User: The target is a DUF6973 domain-containing protein from Clostridia.

Target sequence: MFVLNEQELFNQNLIKGLKAIWAGYKADTEDREKYNDSVLHNGNGDAFRHAYWNALMVKYIDYSWAYDWATAHEEGATGQPAIEKEMDLYNNMMGRTLVLGNESKSDEEIADIIQNAVRNGKMKRIVDNKLVPTNSEGEK

Starting minibinder: MSYIFRKLERLFRKFHRFIRNGDPDDDDDKAKAKRLEKLLDAIANGNENEEVIEEVFRLFDELD

In silico complex, binder last:
Amino acid sequence: MFVLNEQELFNQNLIKGLKAIWAGYKADTEDREKYNDSVLHNGNGDAFRHAYWNALMVKYIDYSWAYDWATAHEEGATGQPAIEKEMDLYNNMMGRTLVLGNESKSDEEIADIIQNAVRNGKMKRIVDNKLVPTNSEGEK
Amino acid sequence: MSYIFRKLERLFRKFHRFIRNGDPDDDDDKAKAKRLEKLLDAIANGNENEEVIEEVFRLFDELD
């Protein structure tokens, strides 16, 4: 018969929500340790934070939840320019992709993988209102 | 966004301030924030028992 009830399903979503929020906190903290303030918005640090956040959500929860949560977050941002949303969705996807096969690595190792991808131009940033590849600008 | 997720987001913003040490109010709140950090990290690594979850929410309410 029914093996889950509404209470059990609600509690399961709560745990995933906690993990998603914690992943965001970890990503913001690591971003500020690795990147100067000048690149945290629309720059290389922005790319790192979004990708690492998504990578951690895949590790802590799963790919499907990470995709849904990150997409809902970006779609729910009011007043955000379309180009910024496009950048964020791309970087979110890159983070989820890069962590596949690396889920058992430490958070620190995953952060290094993400930063190397940013440094090597694999993500997007905004320069002069255009999406361009990331680089090493603003690394601490 | 549901009531639960809005509450979590609000408490996460307060937690973020305490943990980043940009706004330490007193030693008791700082200790609670550090305990909360350990519990959240444990949950992320699969230690999701009911007692841990309840303590996380109690600490969030105490820091609110």
């Amino acid at each position: 018969m029914f093996v889950l009830n509404e209470q059990e399903l609600f509690n399961q979503n709560l745990i995933k929500g906690l993990k998603a929020i914690w992943a965001g906190y970890k990503a913001d903290t690591e971003d500020r340790e690795k990147y100067n303030d000048s690149v945290l918005h629309n720059g290389n640090g922005d790319a790192f934070r979004h990708a690492y956040w998504n990578a951690l959500m895949v590790k802590y929860i799963d790919y499907s939840w990470a995709y849904d949560w990150a997409t809902a977050h970006e779609e729910g941002a009011t007043g955000q320019p379309a180009i910024e949303k496009e950048m964020d969705l791309y970087n979110n996807m890159m983070g989820r992709t890069l962590v596949l096969g690396n889920e058992s690595k430490s958070d620190e190792e995953i952060a290094d993988i993400i930063q190397n991808a940013v440094r090597n131009g694999k993500m997007k940033r905004i320069v002069d209102n255009k999406l361009v590849p990331t680089n090493s600008e603003g690394e601490k | 966004m549901s009531y639960i997720f809005r509450k979590l987001e609000r408490l996460f913003r307060k937690f973020h301030r305490f943990i980043r040490n940009g706004d330490p109010d007193d030693d008791d709140d700082k200790a609670k924030a550090k305990r909360l950090e350990k519990l959240l990290d444990a949950i992320a690594n699969g230690n999701e028992n009911e007692e841990v979850i309840e303590e996380v929410f109690r600490l969030f309410d105490e820091l609110d």

All structures and binding effects here, however plausible, are computed rather than measured.

What does I4L+I43M do to the binder?

Advisor: Predicted binding is essentially unchanged. Leucine at loop position 4 rests against the target's F10, as isoleucine does. In helix 2, M43 keeps the contact with target K19 and also reaches L18. The binder's F5 picks up target E6, while its L8 loses I21. Both edits exchange one hydrophobic side chain for another, and the starting design remains the baseline.

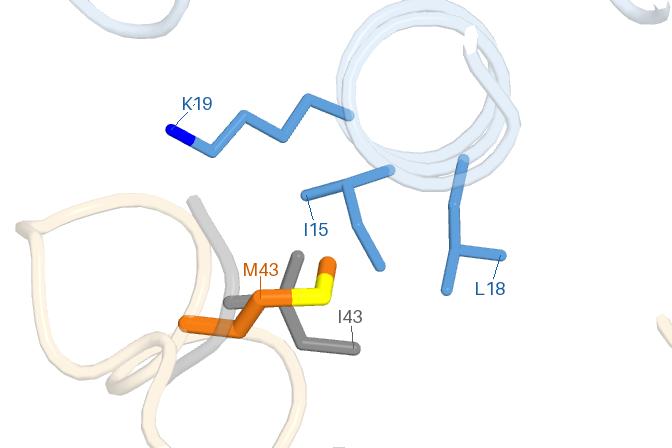
I43M near target I15, L18 and K19, with the old side chain gray, the new one orange and the target's residues blue. These views use one predicted model apiece and draw its polar contacts as dashes; some don't hold up in repeat predictions, and the text doesn't count them.

User: What about E37L, in helix 2?

Advisor: Computed binding goes down. The binder's E37 lies against target W22, and with leucine there, the complex has no reliable predicted arrangement. Leucine might seem a natural partner for tryptophan, but this position may favor a polar group.

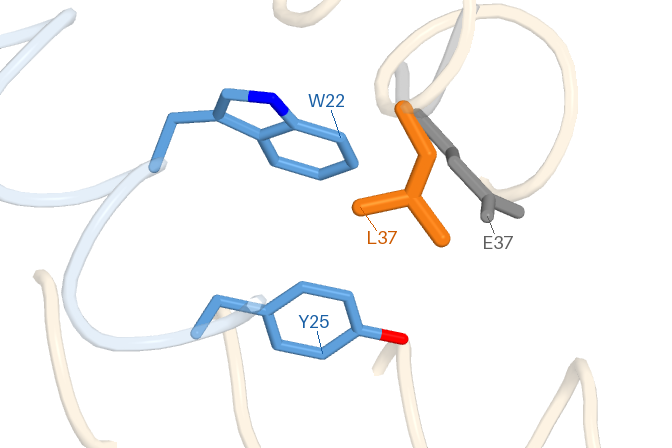
E37L with target W22 and Y25.

User: How does R20N fare?

Advisor: It scores about level with the baseline. In helix 1, the binder's R20 forms a salt bridge with target D28 but also lies against the similarly charged R32. Neutral, shorter asparagine gives up both and only grazes target Y25, D28 and T29, while the binder's F12 gains W22. The lost attraction and lost repulsion may roughly cancel. The edit is not kept.

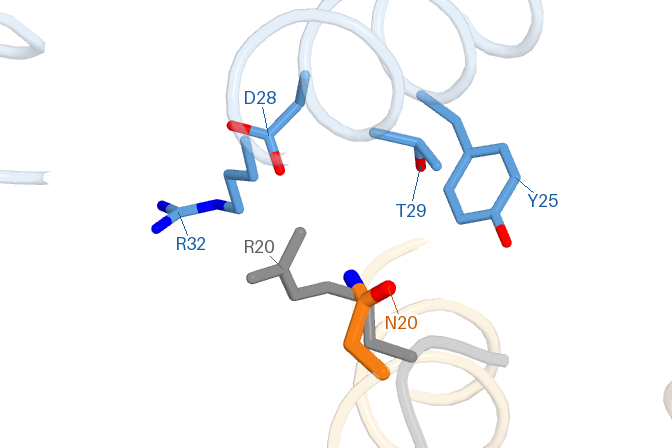
R20N with target Y25, D28, T29 and R32.

User: And A44Q?

Advisor: That is a predicted loss. The small A44 in the binder's helix 2 sits against target Y60, and the glutamine version cannot be placed on the target with confidence. A plausible reading is that the spot has too little room for a longer, polar side chain.

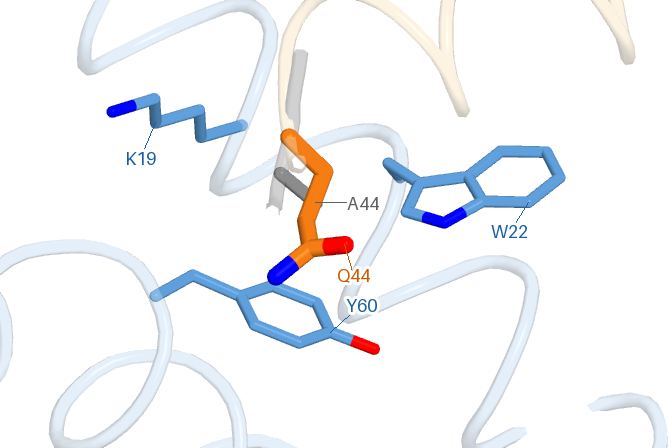
A44Q with target K19, W22 and Y60.

User: What happens with E37H?

Advisor: Predicted binding holds steady. Histidine preserves the contact with target W22 and adds Y25. Its ring is both polar and aromatic, which may let it stand in for glutamate where leucine cannot. The added contact brings no clear benefit, so E37 stays.

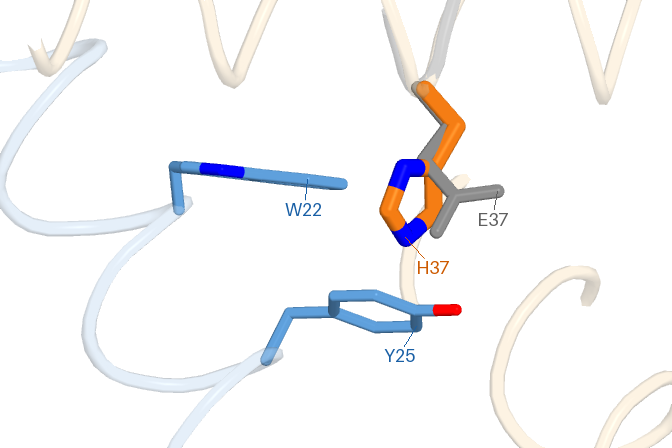
E37H with target W22 and Y25.

User: And E37D at the same position?

Advisor: Predicted binding is weaker. Aspartate has glutamate's charge but is one carbon shorter, and it only brushes target W22. Together with the leucine and histidine designs, this suggests that position 37 needs both polarity and enough reach to lie against the tryptophan.

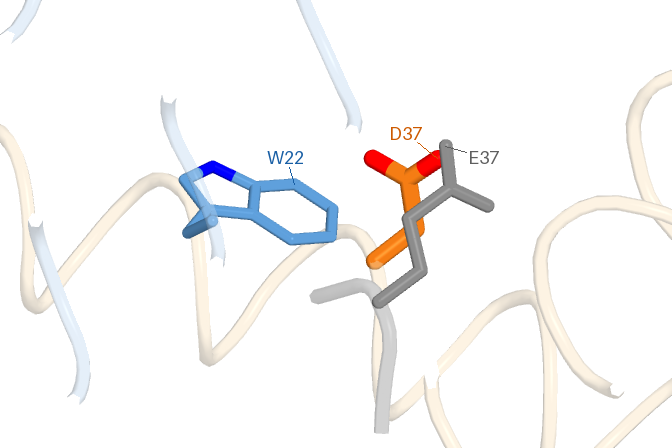
E37D with target W22.

User: What comes of R6I+E9K, in helix 1?

Advisor: Computed binding goes up, and this design becomes the baseline. Neither R6 nor E9 of the binder has a consistent target contact. Afterward, I6 lightly meets target Q7, and K9 skims E6 and I21. Nearby, the binder's S2 gains target Q7 and its F5 gains E6 and I21, though its L8 loses I21.

Replacing a negative charge with a positive one near target E6 could help, as could better seating of the start of the helix. The edits arrive together, so neither can be credited alone.

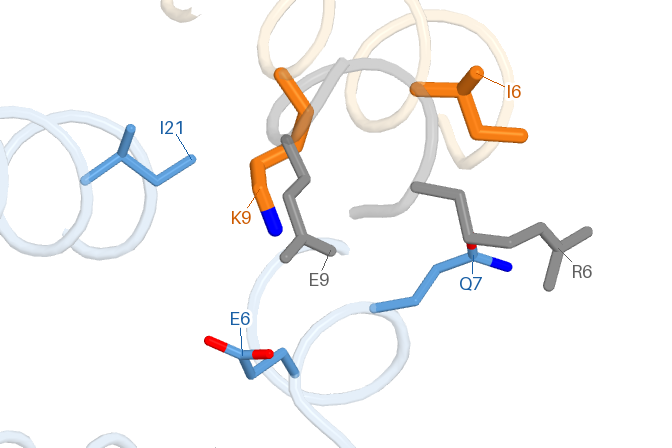
E9K and R6I with target E6, Q7 and I21.

User: What does I4L do by itself on this baseline?

Advisor: It leaves predicted binding about where it is. Leucine meets target F10 just as isoleucine does, so the branching of this side chain seems to matter little. Farther along, the binder's H16 loses contact with target D28. The baseline keeps I4.

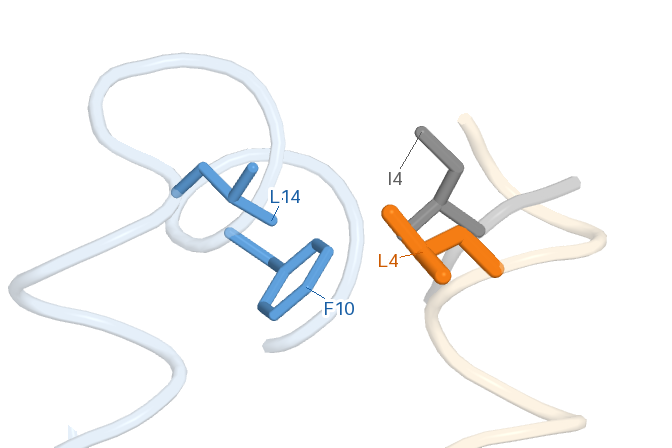
I4L with target F10 and L14.

User: How about A33Y+I43L?

Advisor: There is no clear predicted gain or loss. Binder position 33 makes no lasting target contact as alanine or tyrosine. At 43, isoleucine touches target L18 and K19, whereas leucine shifts to I15 and L18. The binder's F60 gains target L18, and its S2 loses Q7. Position 43 appears to tolerate several hydrophobic shapes, but neither edit is carried forward.

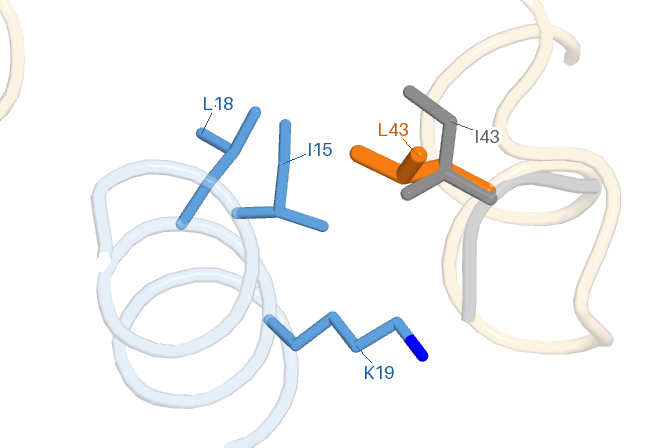
I43L with target I15, L18 and K19.

User: What is the effect of R20F+K38A?

Advisor: The design scores below the baseline. Phenylalanine removes the positive charge near target R32 and leans on T29, while the binder's H16 loses target D28. Position 38, in helix 2, has no regular target contact before or after.

An aromatic ring may be poorly suited to this polar patch, or losing K38 may affect the binder's own helix or charge balance. The pair does not distinguish these possibilities.

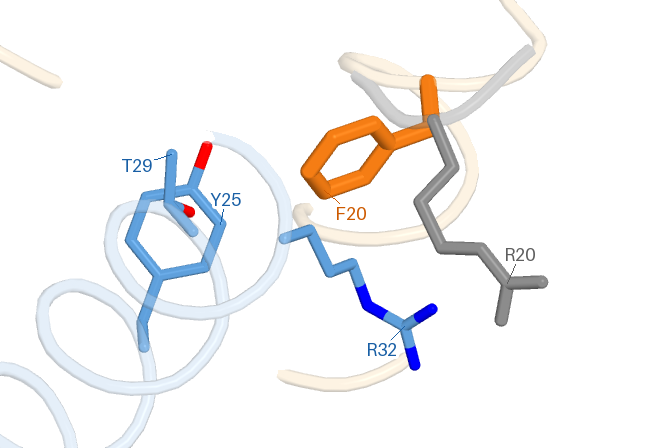
R20F with target Y25, T29 and R32.

User: And the loop edits I4Q+E48D?

Advisor: Predicted binding is improved, and both edits enter the baseline. Glutamine at 4 gives up the contact with target F10. Aspartate at 48 keeps the salt bridge to target K19 and the contact with I15, though it no longer nestles against the lysine. The binder's H16 loses target D28, and its D41 is no longer close to the like-charged D107 of the target.

That relief of repulsion may help, but the contacts are mostly losses and do not readily explain the gain or assign it to either edit.

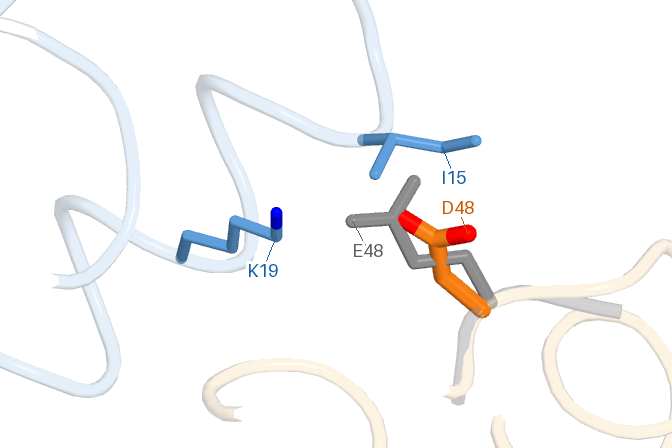
E48D with target I15 and K19.

User: Where does F15L+F57V land?

Advisor: Far below the baseline in predicted binding. In helix 1, the binder's F15 rests against target W22, which leucine hardly reaches. In helix 3, F57 meets target L14, while valine makes no sustained contact. The binder's F12 also loses target L18, the salt bridge from D48 to target K19 disappears, and D41 again approaches target D107. A new contact between binder I19 and target Y25 does not compensate.

Shrinking both rings probably leaves the hydrophobic interface underfilled, though each edit's share is unknown.

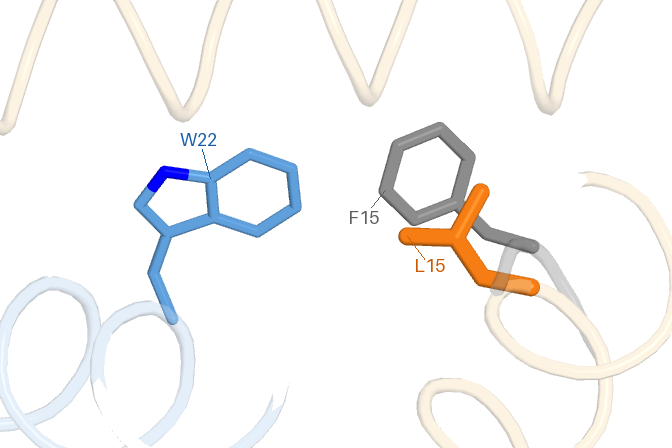
F15L with target W22.

User: What does F5Y+L40V give?

Advisor: A large predicted loss. In the baseline, the binder's F5 sits among target E6, Q7, F10 and W69, and its L40, in helix 2, covers L18 and W22. The edited binder has no dependable modelled position, so new contacts cannot be read. Tyrosine adds a hydroxyl in a partly aromatic site, while valine is shorter than leucine and less favorable in a helix. Either could contribute.

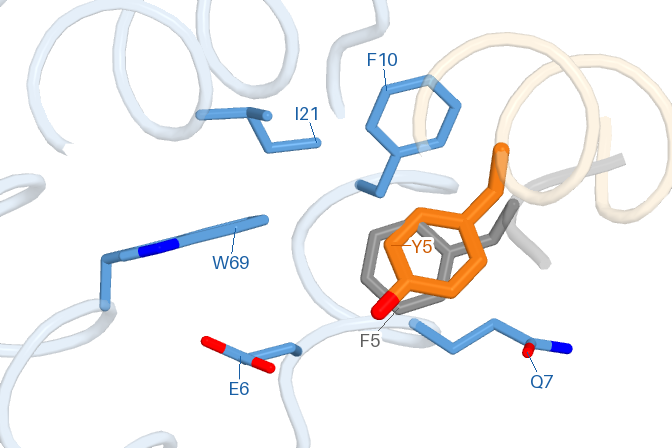
F5Y with target E6, Q7, F10, I21 and W69.

User: How does F15Y+E37W compare?

Advisor: Computed binding goes down sharply. Tyrosine at 15 loses phenylalanine's hold on target W22, although tryptophan at 37 touches both W22 and Y25. The binder also loses D41's hydrogen bond to target W22, R20's salt bridge with D28 and F12's contact with L18, while its D41 comes near target D107.

Both edits add bulk around the same target tryptophan and may crowd it. Histidine and tryptophan at 37 each reach target Y25, yet neither design shows a predicted gain.

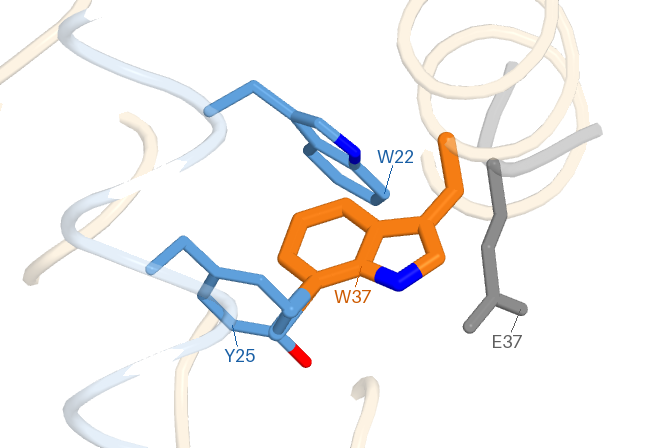
E37W with target W22 and Y25.

User: What about F5Y+F57Y?

Advisor: Predicted binding is reduced. The binder's Y5 retains target E6, Q7, F10 and W69, adds I21 and forms a hydrogen bond to E6. Its K9 also settles against target I21. However, where F57 sits against target L14, Y57 only skims F10, L14 and L18.

A hydroxyl at 57 may be unwelcome on that hydrophobic surface. Since Y5 can be accommodated here, suspicion also falls on L40V in the earlier pair. Still, both designs with F5Y show predicted losses, so it is not cleared.

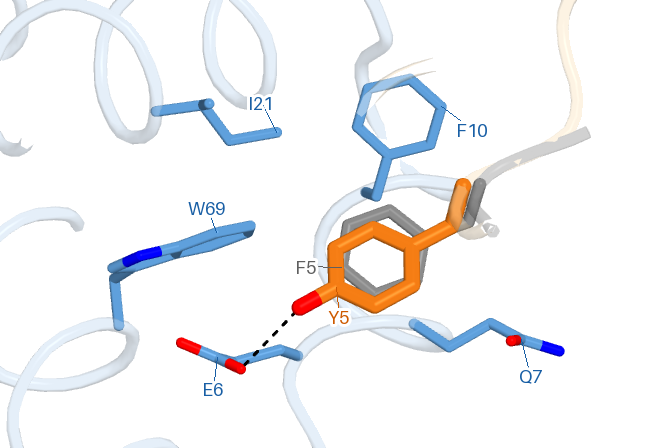
F5Y with target E6, Q7, F10, I21 and W69.

User: What does I53V do, in helix 3?

Advisor: Predicted binding is stronger, and the edit is kept. Valine is one carbon smaller than isoleucine and maintains the contact with target I15, while the binder's L8 regains target I21. The smaller side chain may let the helices settle more closely against the target, though the contacts offer only modest evidence for that.

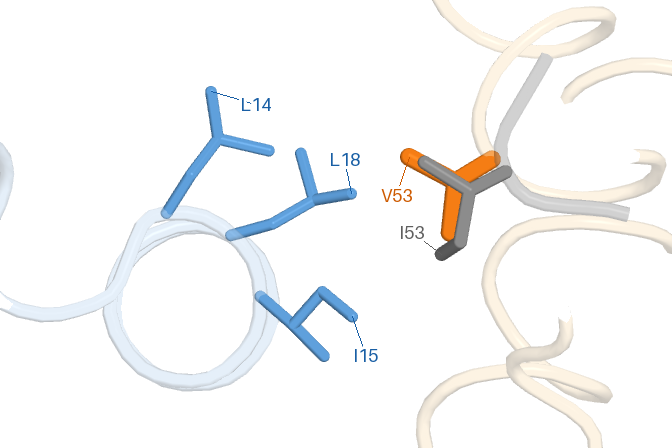
I53V with target L14, I15 and L18.

User: Which design is best overall?

Advisor: The one carrying I4Q+R6I+E9K+E48D+I53V. It scores far above the start in predicted binding, and its interface is modelled with confidence.

Final sequence: MSYQFIKLKRLFRKFHRFIRNGDPDDDDDKAKAKRLEKLLDAIANGNDNEEVVEEVFRLFDELD

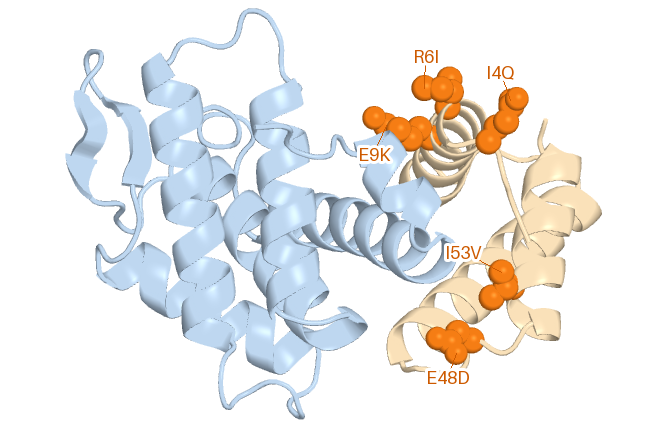
The whole final complex, with the target pale blue, the binder pale orange and the side chains that differ from the start as orange spheres.

User: What does this target want from a binder?

Advisor: The predictions favor hydrophobic side chains covering the target's helical surface. The binder's F5, L8 and F12 together span target F10, L18, I21, W22, Y25 and W69. Its F15 and L40 meet target W22, and its F57 meets L14 and L18. Small side chains suit two spots: the binder's A44 against target Y60, and its V53 against I15. Position 43 accepts isoleucine, leucine or methionine, and position 4 need not be hydrophobic.

Polar binder residues complete the interface. D41 hydrogen-bonds to target W22 and pairs with K26, D48 pairs with K19, and H16 hydrogen-bonds to D28. Position 37 favors glutamate or histidine beside target W22, and I6 with K9 is favored as a pair near the start of the target's chain.

The predictions argue against leucine or aspartate at binder position 37, glutamine at 44 and added bulk around target W22. On evidence from paired edits only, they also discourage phenylalanine at 20, shortening L40, shrinking F15 or F57, and turning F5, F15 or F57 into tyrosine.